# How a nanobody meets a phage XkdN-like protein, one swap at a time

The target is a phage XkdN-like protein from Lentilactobacillus; the sequence used here may be only one domain of it. Every structure and every outcome below is computed, and no experiment has tested any of them.

Target sequence: MTENLNDFLLENVDNEPETEEIEFKGFKSPFVIKSLTATELKEIQKRHTRKVLNKQTRTVTVDSDADAISDDLIVSSIVVPDLNNAQLQKSWGVVANPGKLLRKMLLAGQYGELAEKVQTLSGFDAEDLTSLVDEAKK

The target surface considered here combines several elements. Helices supply A38, L41, K42, I44 and Q45, then A66, I69, S70 and L73, then A115 and Q119. Strands add T49, K51 and the stretch from T59 to S64, and a loop contributes F124, D125, A126, E127 and D128. The chemistry is mixed: nonpolar side chains such as L41, I44, I69 and L73 lie among basic lysines, polar groups and an acidic loop.

The binder is a nanobody, a single antibody domain that usually contacts its target through three loops, CDR1, CDR2 and CDR3. Its residues are numbered straight along the chain, not by an antibody scheme.

Starting nanobody sequence: QVQLVESGGGLVQPRGSLRLSCAASGFTVFFQAMSWYRQAPGKEREMVSTIEPFFGETNYSDSVKGRFTISRDNAKNTVYLHMNSLKPEDTAVYYCNAEGNPSVPWGQGTQVTVSS

The starting nanobody has no reliably predicted placement on the target, so its contacts cannot be read. Each variant below carries one swap and is compared with the parent sequence, meaning the best design so far.

## F54L in CDR2

Position 54 lies in CDR2. The swap replaces phenylalanine, a flat aromatic, with leucine, which is smaller, branched and also nonpolar. With no dependable placement for the parent sequence, the old contacts of F54 are unknown.

The predicted effect is strongly positive, and F54L is carried forward. The binder now has a readable placement, in which L54 rests against target residues Q45 and I69. Leucine's smaller nonpolar side chain probably suits this surface better than an aromatic ring.

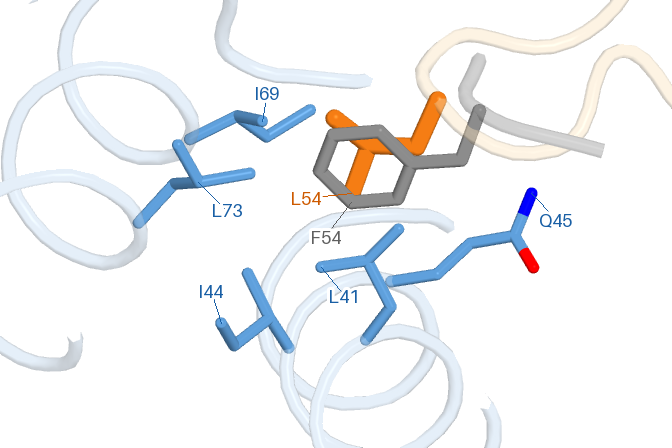
Close-up of F54L, with the old side chain in gray, the new one in orange and target residues L41, I44, Q45, I69 and L73 in blue. Here and below, any dashes link polar atoms that lie close in one sampled model; only those that persist from model to model count as bonds in the text.

## F30R in CDR1

F30 sits in CDR1, where its ring touches target residues Q119 and F124. Arginine would bring a long, positively charged side chain to the same spot.

This variant is predicted to bind more weakly, so F30 stays. R30 still touches F124 and its side chain hydrogen-bonds to that residue's backbone, but contact with Q119 is gone. The binder also shifts: F31 trades A115 for Q119, A33 gains a hydrogen bond from its own backbone to S64, and P53 reaches S64. These gains evidently don't compensate, perhaps because a charged group replaces a nonpolar one beside F124.

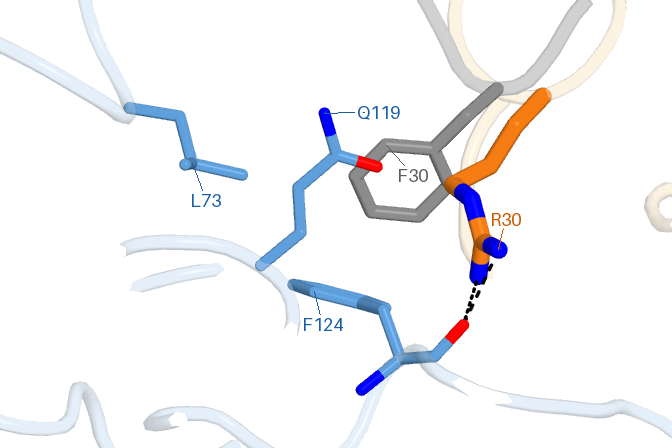
Close-up of F30R, with target residues L73, Q119 and F124 drawn.

## T28N in CDR1

T28, near the start of CDR1, makes only marginal contact with the target's Q119. Asparagine is also small and polar, but it carries an amide group in place of threonine's hydroxyl and methyl.

Computed binding goes up, and T28N joins F54L in the parent sequence. N28 now forms a hydrogen bond with Q119. Gaining a specific polar interaction where there was little contact is the likely reason.

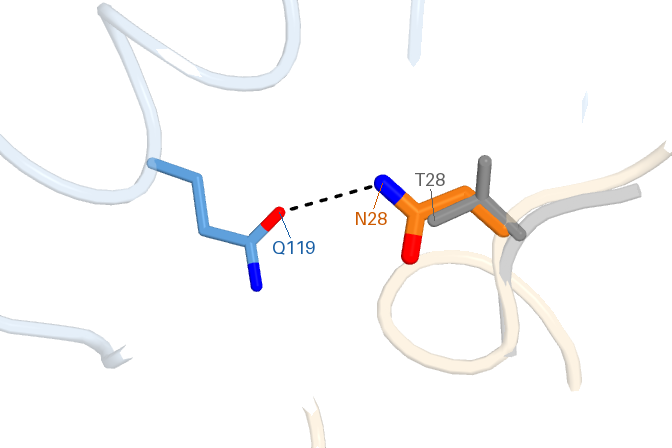
Close-up of T28N, with target residue Q119 drawn.

## N59G in CDR2

N59 lies toward the end of CDR2 and rests against V60 on a target strand. Glycine has no side chain beyond a hydrogen atom.

The swap is predicted to be deleterious, and N59 is kept. G59 has no lasting contact with the target. The simplest inference is that losing the side chain costs the contact with V60.

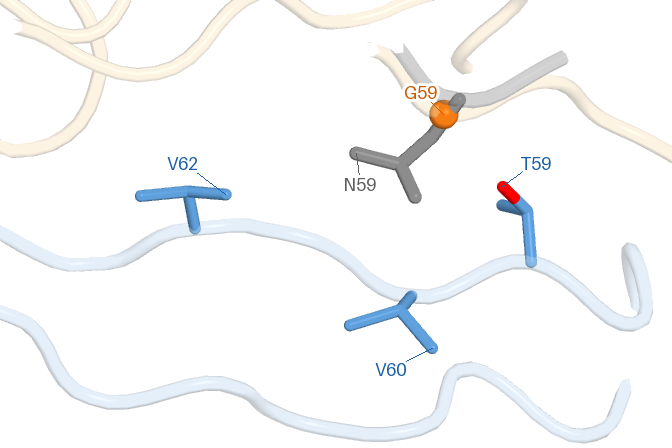
Close-up of N59G, with target residues T59, V60 and V62 drawn.

## E57K in CDR2

E57, also in CDR2, is negatively charged and forms a salt bridge with the target's K51. Lysine reverses the charge.

Computed binding goes down, and the parent sequence keeps E57. The new K57 lies close to K51, so two positive charges now face each other where opposite charges had paired. Repulsion in place of attraction probably explains the loss.

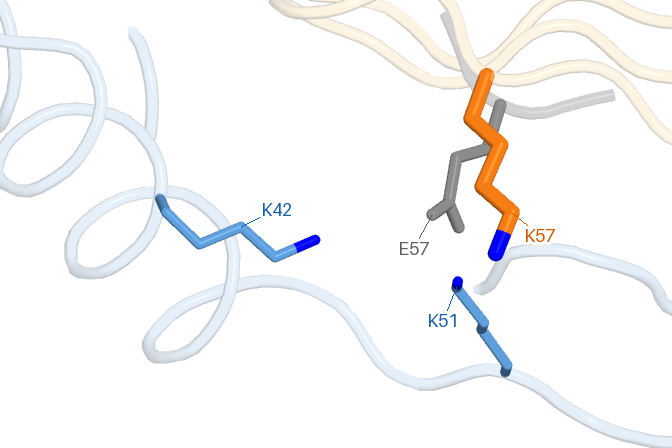
Close-up of E57K, with target residues K42 and K51 drawn.

## L54Y in CDR2

Back at position 54, the parent sequence has L54 against Q45 and I69. Tyrosine would offer a larger aromatic ring ending in a polar hydroxyl.

The predicted effect is strongly negative, and L54 remains. The variant has no trustworthy placement, so there are no new contacts to compare. Tyrosine's extra bulk may be hard to accommodate here, in keeping with the earlier gain from replacing phenylalanine at this position.

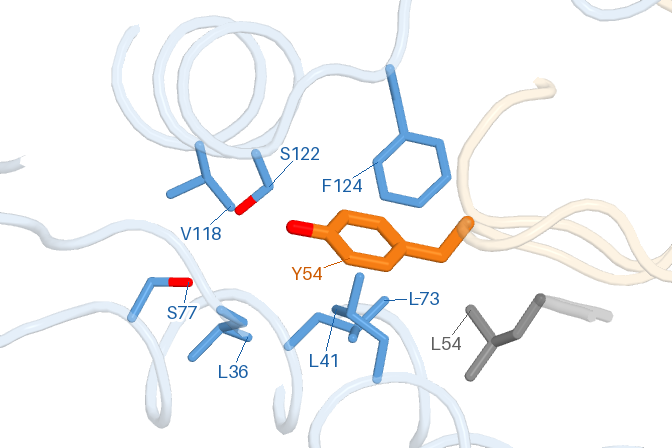
Close-up of L54Y, with target residues L36, L41, L73, S77, V118, S122 and F124 drawn.

## F31L in CDR1

F31 neighbors F30 in CDR1 and touches four target residues: I69, S70, L73 and A115. Leucine keeps the nonpolar character but gives up the aromatic ring.

This variant is predicted to bind much more weakly, so F31 stays. L31 touches only S70, and the binder shifts on the target. Elsewhere E52 gains contact with K51, and L54 with L41, yet the overall result is still much poorer. The smaller leucine probably cannot cover the area that phenylalanine does.

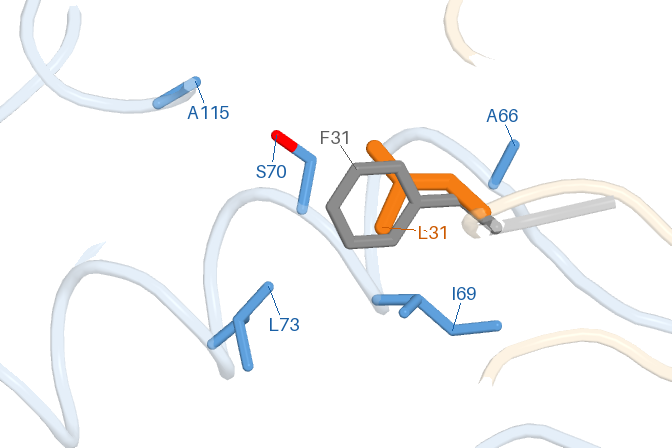
Close-up of F31L, with target residues A66, I69, S70, L73 and A115 drawn.

## F30Y in CDR1

F30 again lies against Q119 and F124. Tyrosine preserves the ring and adds one hydroxyl, a much milder change than the arginine tried earlier.

The swap is predicted to be highly deleterious, and F30 is retained. No dependable placement emerges, so the contacts cannot show what went wrong. Both replacements tried here add a polar group to a nonpolar position, which may be the shared problem.

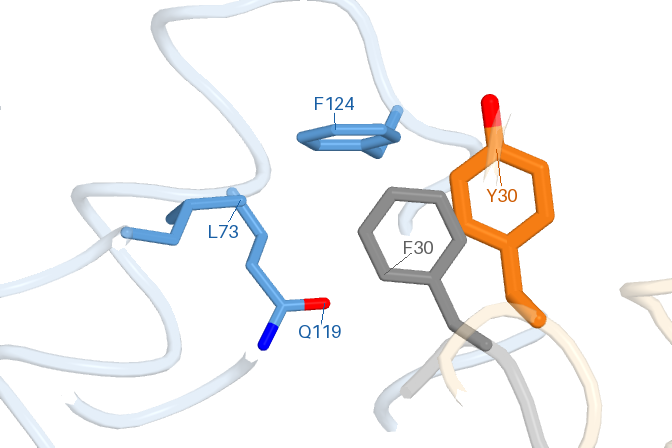
Close-up of F30Y, with target residues L73, Q119 and F124 drawn.

## F55L in CDR2

F55 follows L54 in CDR2 and touches A38, L41, K42 and F124 on the target. Leucine would be smaller and non-aromatic.

The variant is predicted to bind more tightly, and F55L joins F54L and T28N in the parent sequence. L55 itself touches fewer residues, keeping only L41 and K42. Meanwhile L54 gains contact with L41, and N74, in the framework, forms a backbone-to-backbone hydrogen bond with E127. A smaller side chain at 55 may leave room for its neighbors to engage better.

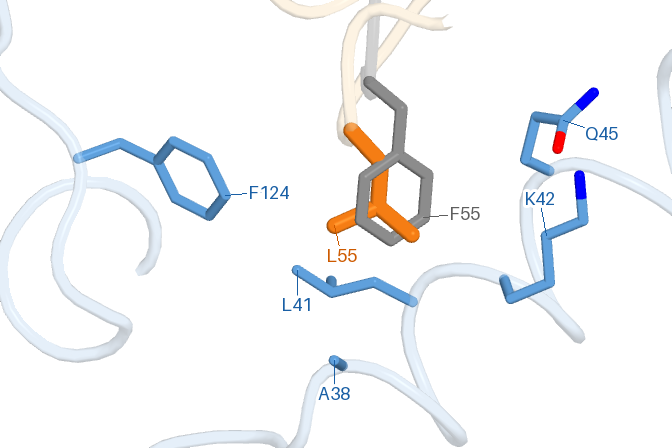
Close-up of F55L, with target residues A38, L41, K42, Q45 and F124 drawn.

## E57L in CDR2

In the updated parent sequence, E57 forms its salt bridge with K42 rather than K51. Leucine would remove the charge and leave a nonpolar side chain.

The predicted effect is strongly negative, so E57 stays. L57 makes no lasting contact with the target, and N74 loses its contact with D125. Together with the earlier lysine variant, this suggests that a negative charge is useful beside the target's lysines.

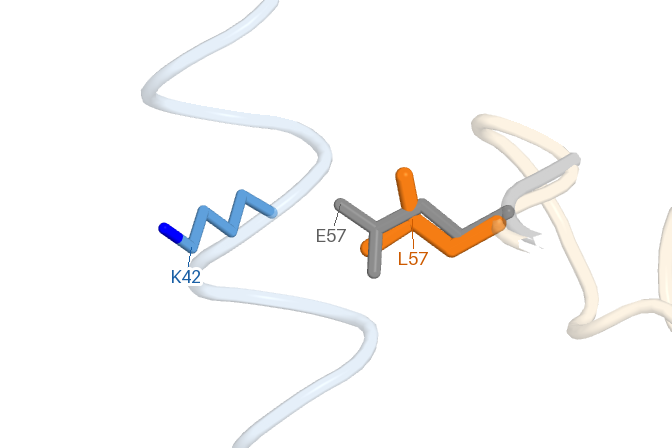
Close-up of E57L, with target residue K42 drawn.

## P53R in CDR2

P53 comes just before the two leucines and rests against I69. Proline is compact and rigid; arginine is long, flexible and positively charged.

Computed binding goes down sharply, and P53 is kept. The variant lacks a dependable placement, leaving no contacts that could separate the effect of size from that of charge.

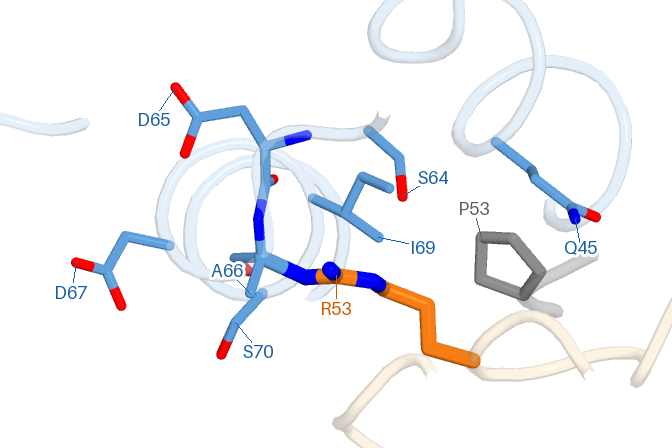
Close-up of P53R, with target residues Q45, S64, D65, A66, D67, I69 and S70 drawn.

## F31S in CDR1

F31 still spans I69, S70, L73 and A115. Serine is small and polar, a larger departure than leucine was.

This variant is predicted to bind much more weakly, and F31 remains. S31 keeps contact with I69 and S70 but loses L73 and A115. The binder shifts: N28 now rests against Q119, F30 swaps F124 for L73 and G123, and the backbone hydrogen bond between N74 and E127 disappears. As with leucine, the loss of aromatic bulk at 31 is the likely cause.

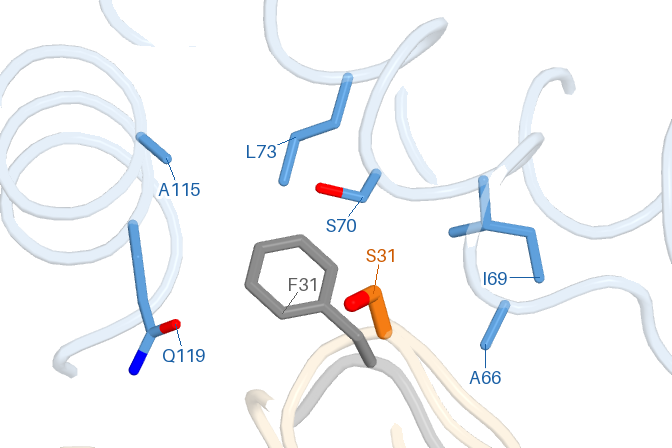
Close-up of F31S, with target residues A66, I69, S70, L73, A115 and Q119 drawn.

## P53I in CDR2

P53 is again next to I69. Isoleucine is nonpolar, so this swap tests a greasy side chain without proline's rigid ring.

The swap is predicted to be highly deleterious, and P53 stays. There is once more no reliable placement. Matching I69 with another nonpolar side chain is evidently not enough, and the contacts don't explain why.

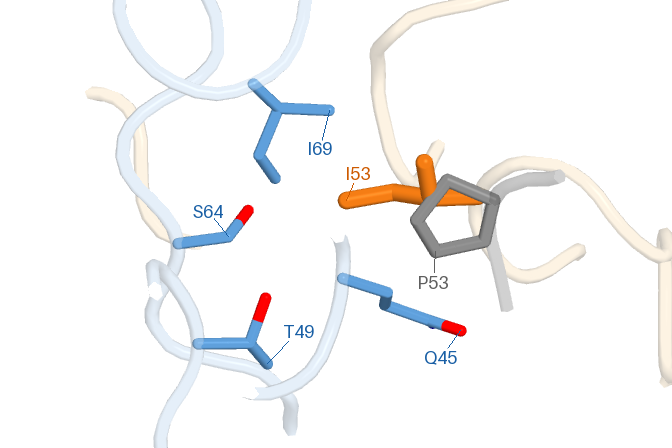
Close-up of P53I, with target residues Q45, T49, S64 and I69 drawn.

## L54Q in CDR2

L54 now touches L41, I44, Q45 and I69, a largely nonpolar group. Glutamine is similar in length but ends in a polar amide.

The predicted effect is strongly negative, and L54 is kept. The variant has no trustworthy placement. Putting a polar group among mostly nonpolar neighbors is a plausible reason.

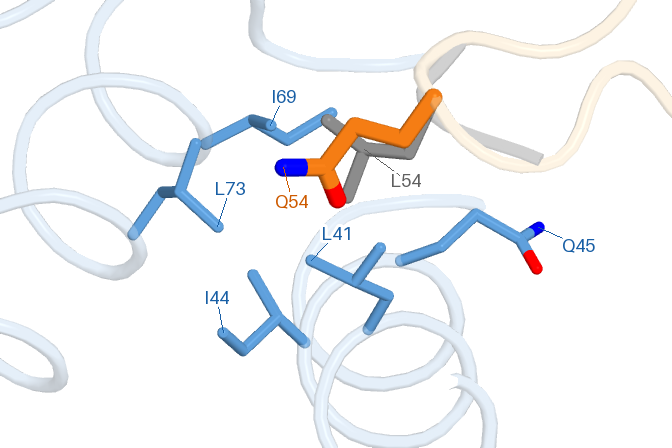
Close-up of L54Q laid onto the parent sequence's pose, with target residues L41, I44, Q45, I69 and L73 drawn.

## P53E in CDR2

At position 53, proline's contact is still I69. Glutamate is flexible and negatively charged.

The swap is predicted to be roughly neutral, and the parent sequence is left unchanged. E53 keeps I69, adds contact with Q45 and hydrogen-bonds to T49. Against that, Q32 loses A66 and E52 loses V62. Gains and losses may simply offset each other.

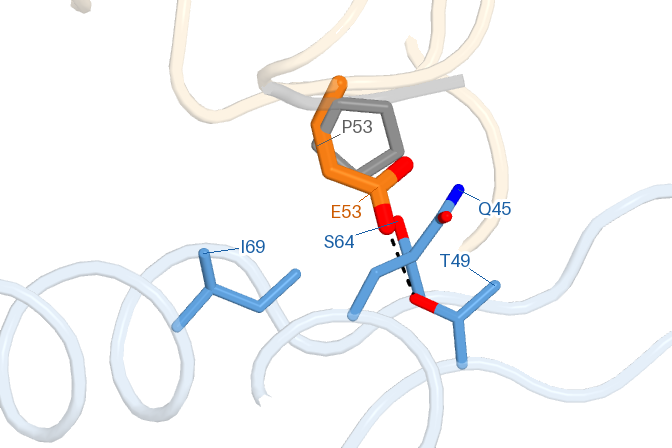
Close-up of P53E, with target residues Q45, T49, S64 and I69 drawn.

## L55Y in CDR2

L55 rests against L41 and K42. Tyrosine would restore an aromatic ring at this position, this time with a hydroxyl.

This variant is predicted to bind much more weakly, so L55 stays. Y55 makes only slight contact with A38 and Q45, and the binder shifts. Q32 loses A66, while N74 loses both its contact with D125 and its backbone hydrogen bond to E127. Tyrosine's greater size probably disturbs the arrangement that leucine allows.

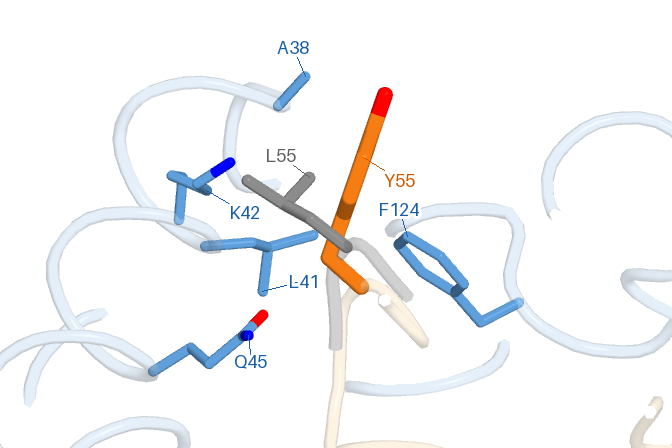
Close-up of L55Y, with target residues A38, L41, K42, Q45 and F124 drawn.

## L54F in CDR2

L54 holds its contacts with L41, I44, Q45 and I69. Phenylalanine would return this position to its original residue, now alongside N28 and L55.

Computed binding drops sharply, and L54 is retained. The placement becomes unreliable again. Even without a polar group, the aromatic ring appears too bulky for this position.

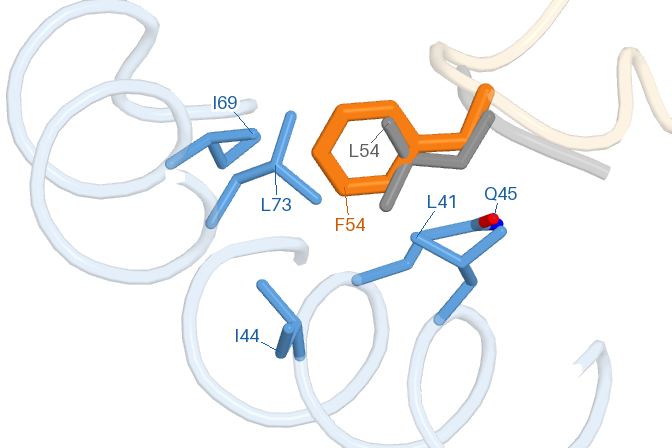
Close-up of L54F, with target residues L41, I44, Q45, I69 and L73 drawn.

## E52S in CDR2

E52 hydrogen-bonds to Q45, forms a salt bridge with K51 and touches V62. Serine is shorter and uncharged.

The variant is predicted to bind more weakly, and E52 stays. S52 keeps the hydrogen bond to Q45 but loses K51 and V62. E57 gains a hydrogen bond to Q45, while T50 loses V62 and N74 loses D125. Losing the charge pairing with K51 is the likeliest cost.

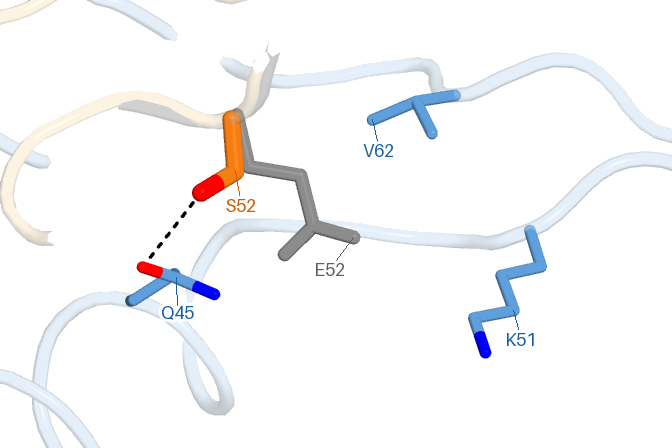
Close-up of E52S, with target residues Q45, K51 and V62 drawn.

## The best design

The best design combines F54L, T28N and F55L, and is predicted to bind far more tightly than the starting nanobody. Its placement on the target is also predicted with confidence.

Final nanobody sequence: QVQLVESGGGLVQPRGSLRLSCAASGFNVFFQAMSWYRQAPGKEREMVSTIEPLLGETNYSDSVKGRFTISRDNAKNTVYLHMNSLKPEDTAVYYCNAEGNPSVPWGQGTQVTVSS

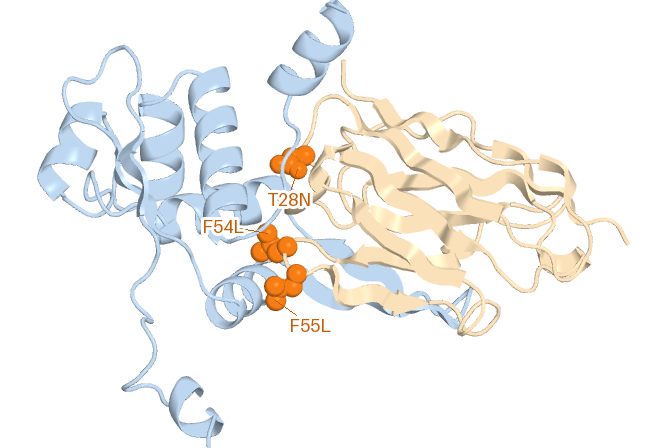
The whole final complex, with the target in pale blue, the binder in pale orange and the side chains that differ from the start as orange spheres.

## What this target wants from a binder

The predictions favor a nonpolar core flanked by well-placed polar and charged contacts. In CDR2, L54 is central, meeting L41, I44, Q45 and I69. Phenylalanine, tyrosine and glutamine all do far worse there, which points to a side chain that is both nonpolar and modest in size. Next to it, L55 is favored over phenylalanine and far over tyrosine.

CDR1 has the opposite preference. F31 covers I69, S70, L73 and A115, and neither leucine nor serine replaces it. F30 meets Q119 and F124, and both polar-tipped replacements are predicted to hurt. Aromatic rings therefore suit 30 and 31 but not 54 or 55.

Around this core, the target's lysines favor acidic partners. E57 pairs with K42 in the final complex, and both reversing and removing its charge are unfavorable. E52 pairs with K51, though only serine has been tried in its place. N28 adds a hydrogen bond to Q119, and N59 appears worth keeping, on the evidence of a single glycine variant.

Position 53 is harder to read. Proline and glutamate look equivalent, while arginine and isoleucine do far worse, so no simple rule of charge or polarity covers it. Q32, A33, T50 and N74 also touch the target in the final complex, but none has been varied, so their importance remains open.

For a new design, the predictions favor keeping the phenylalanines in CDR1, the paired leucines in CDR2 and the acids facing K42 and K51. They advise against bulky aromatics at 54 and 55, polar groups at 30 or 54, and a positive charge at 57.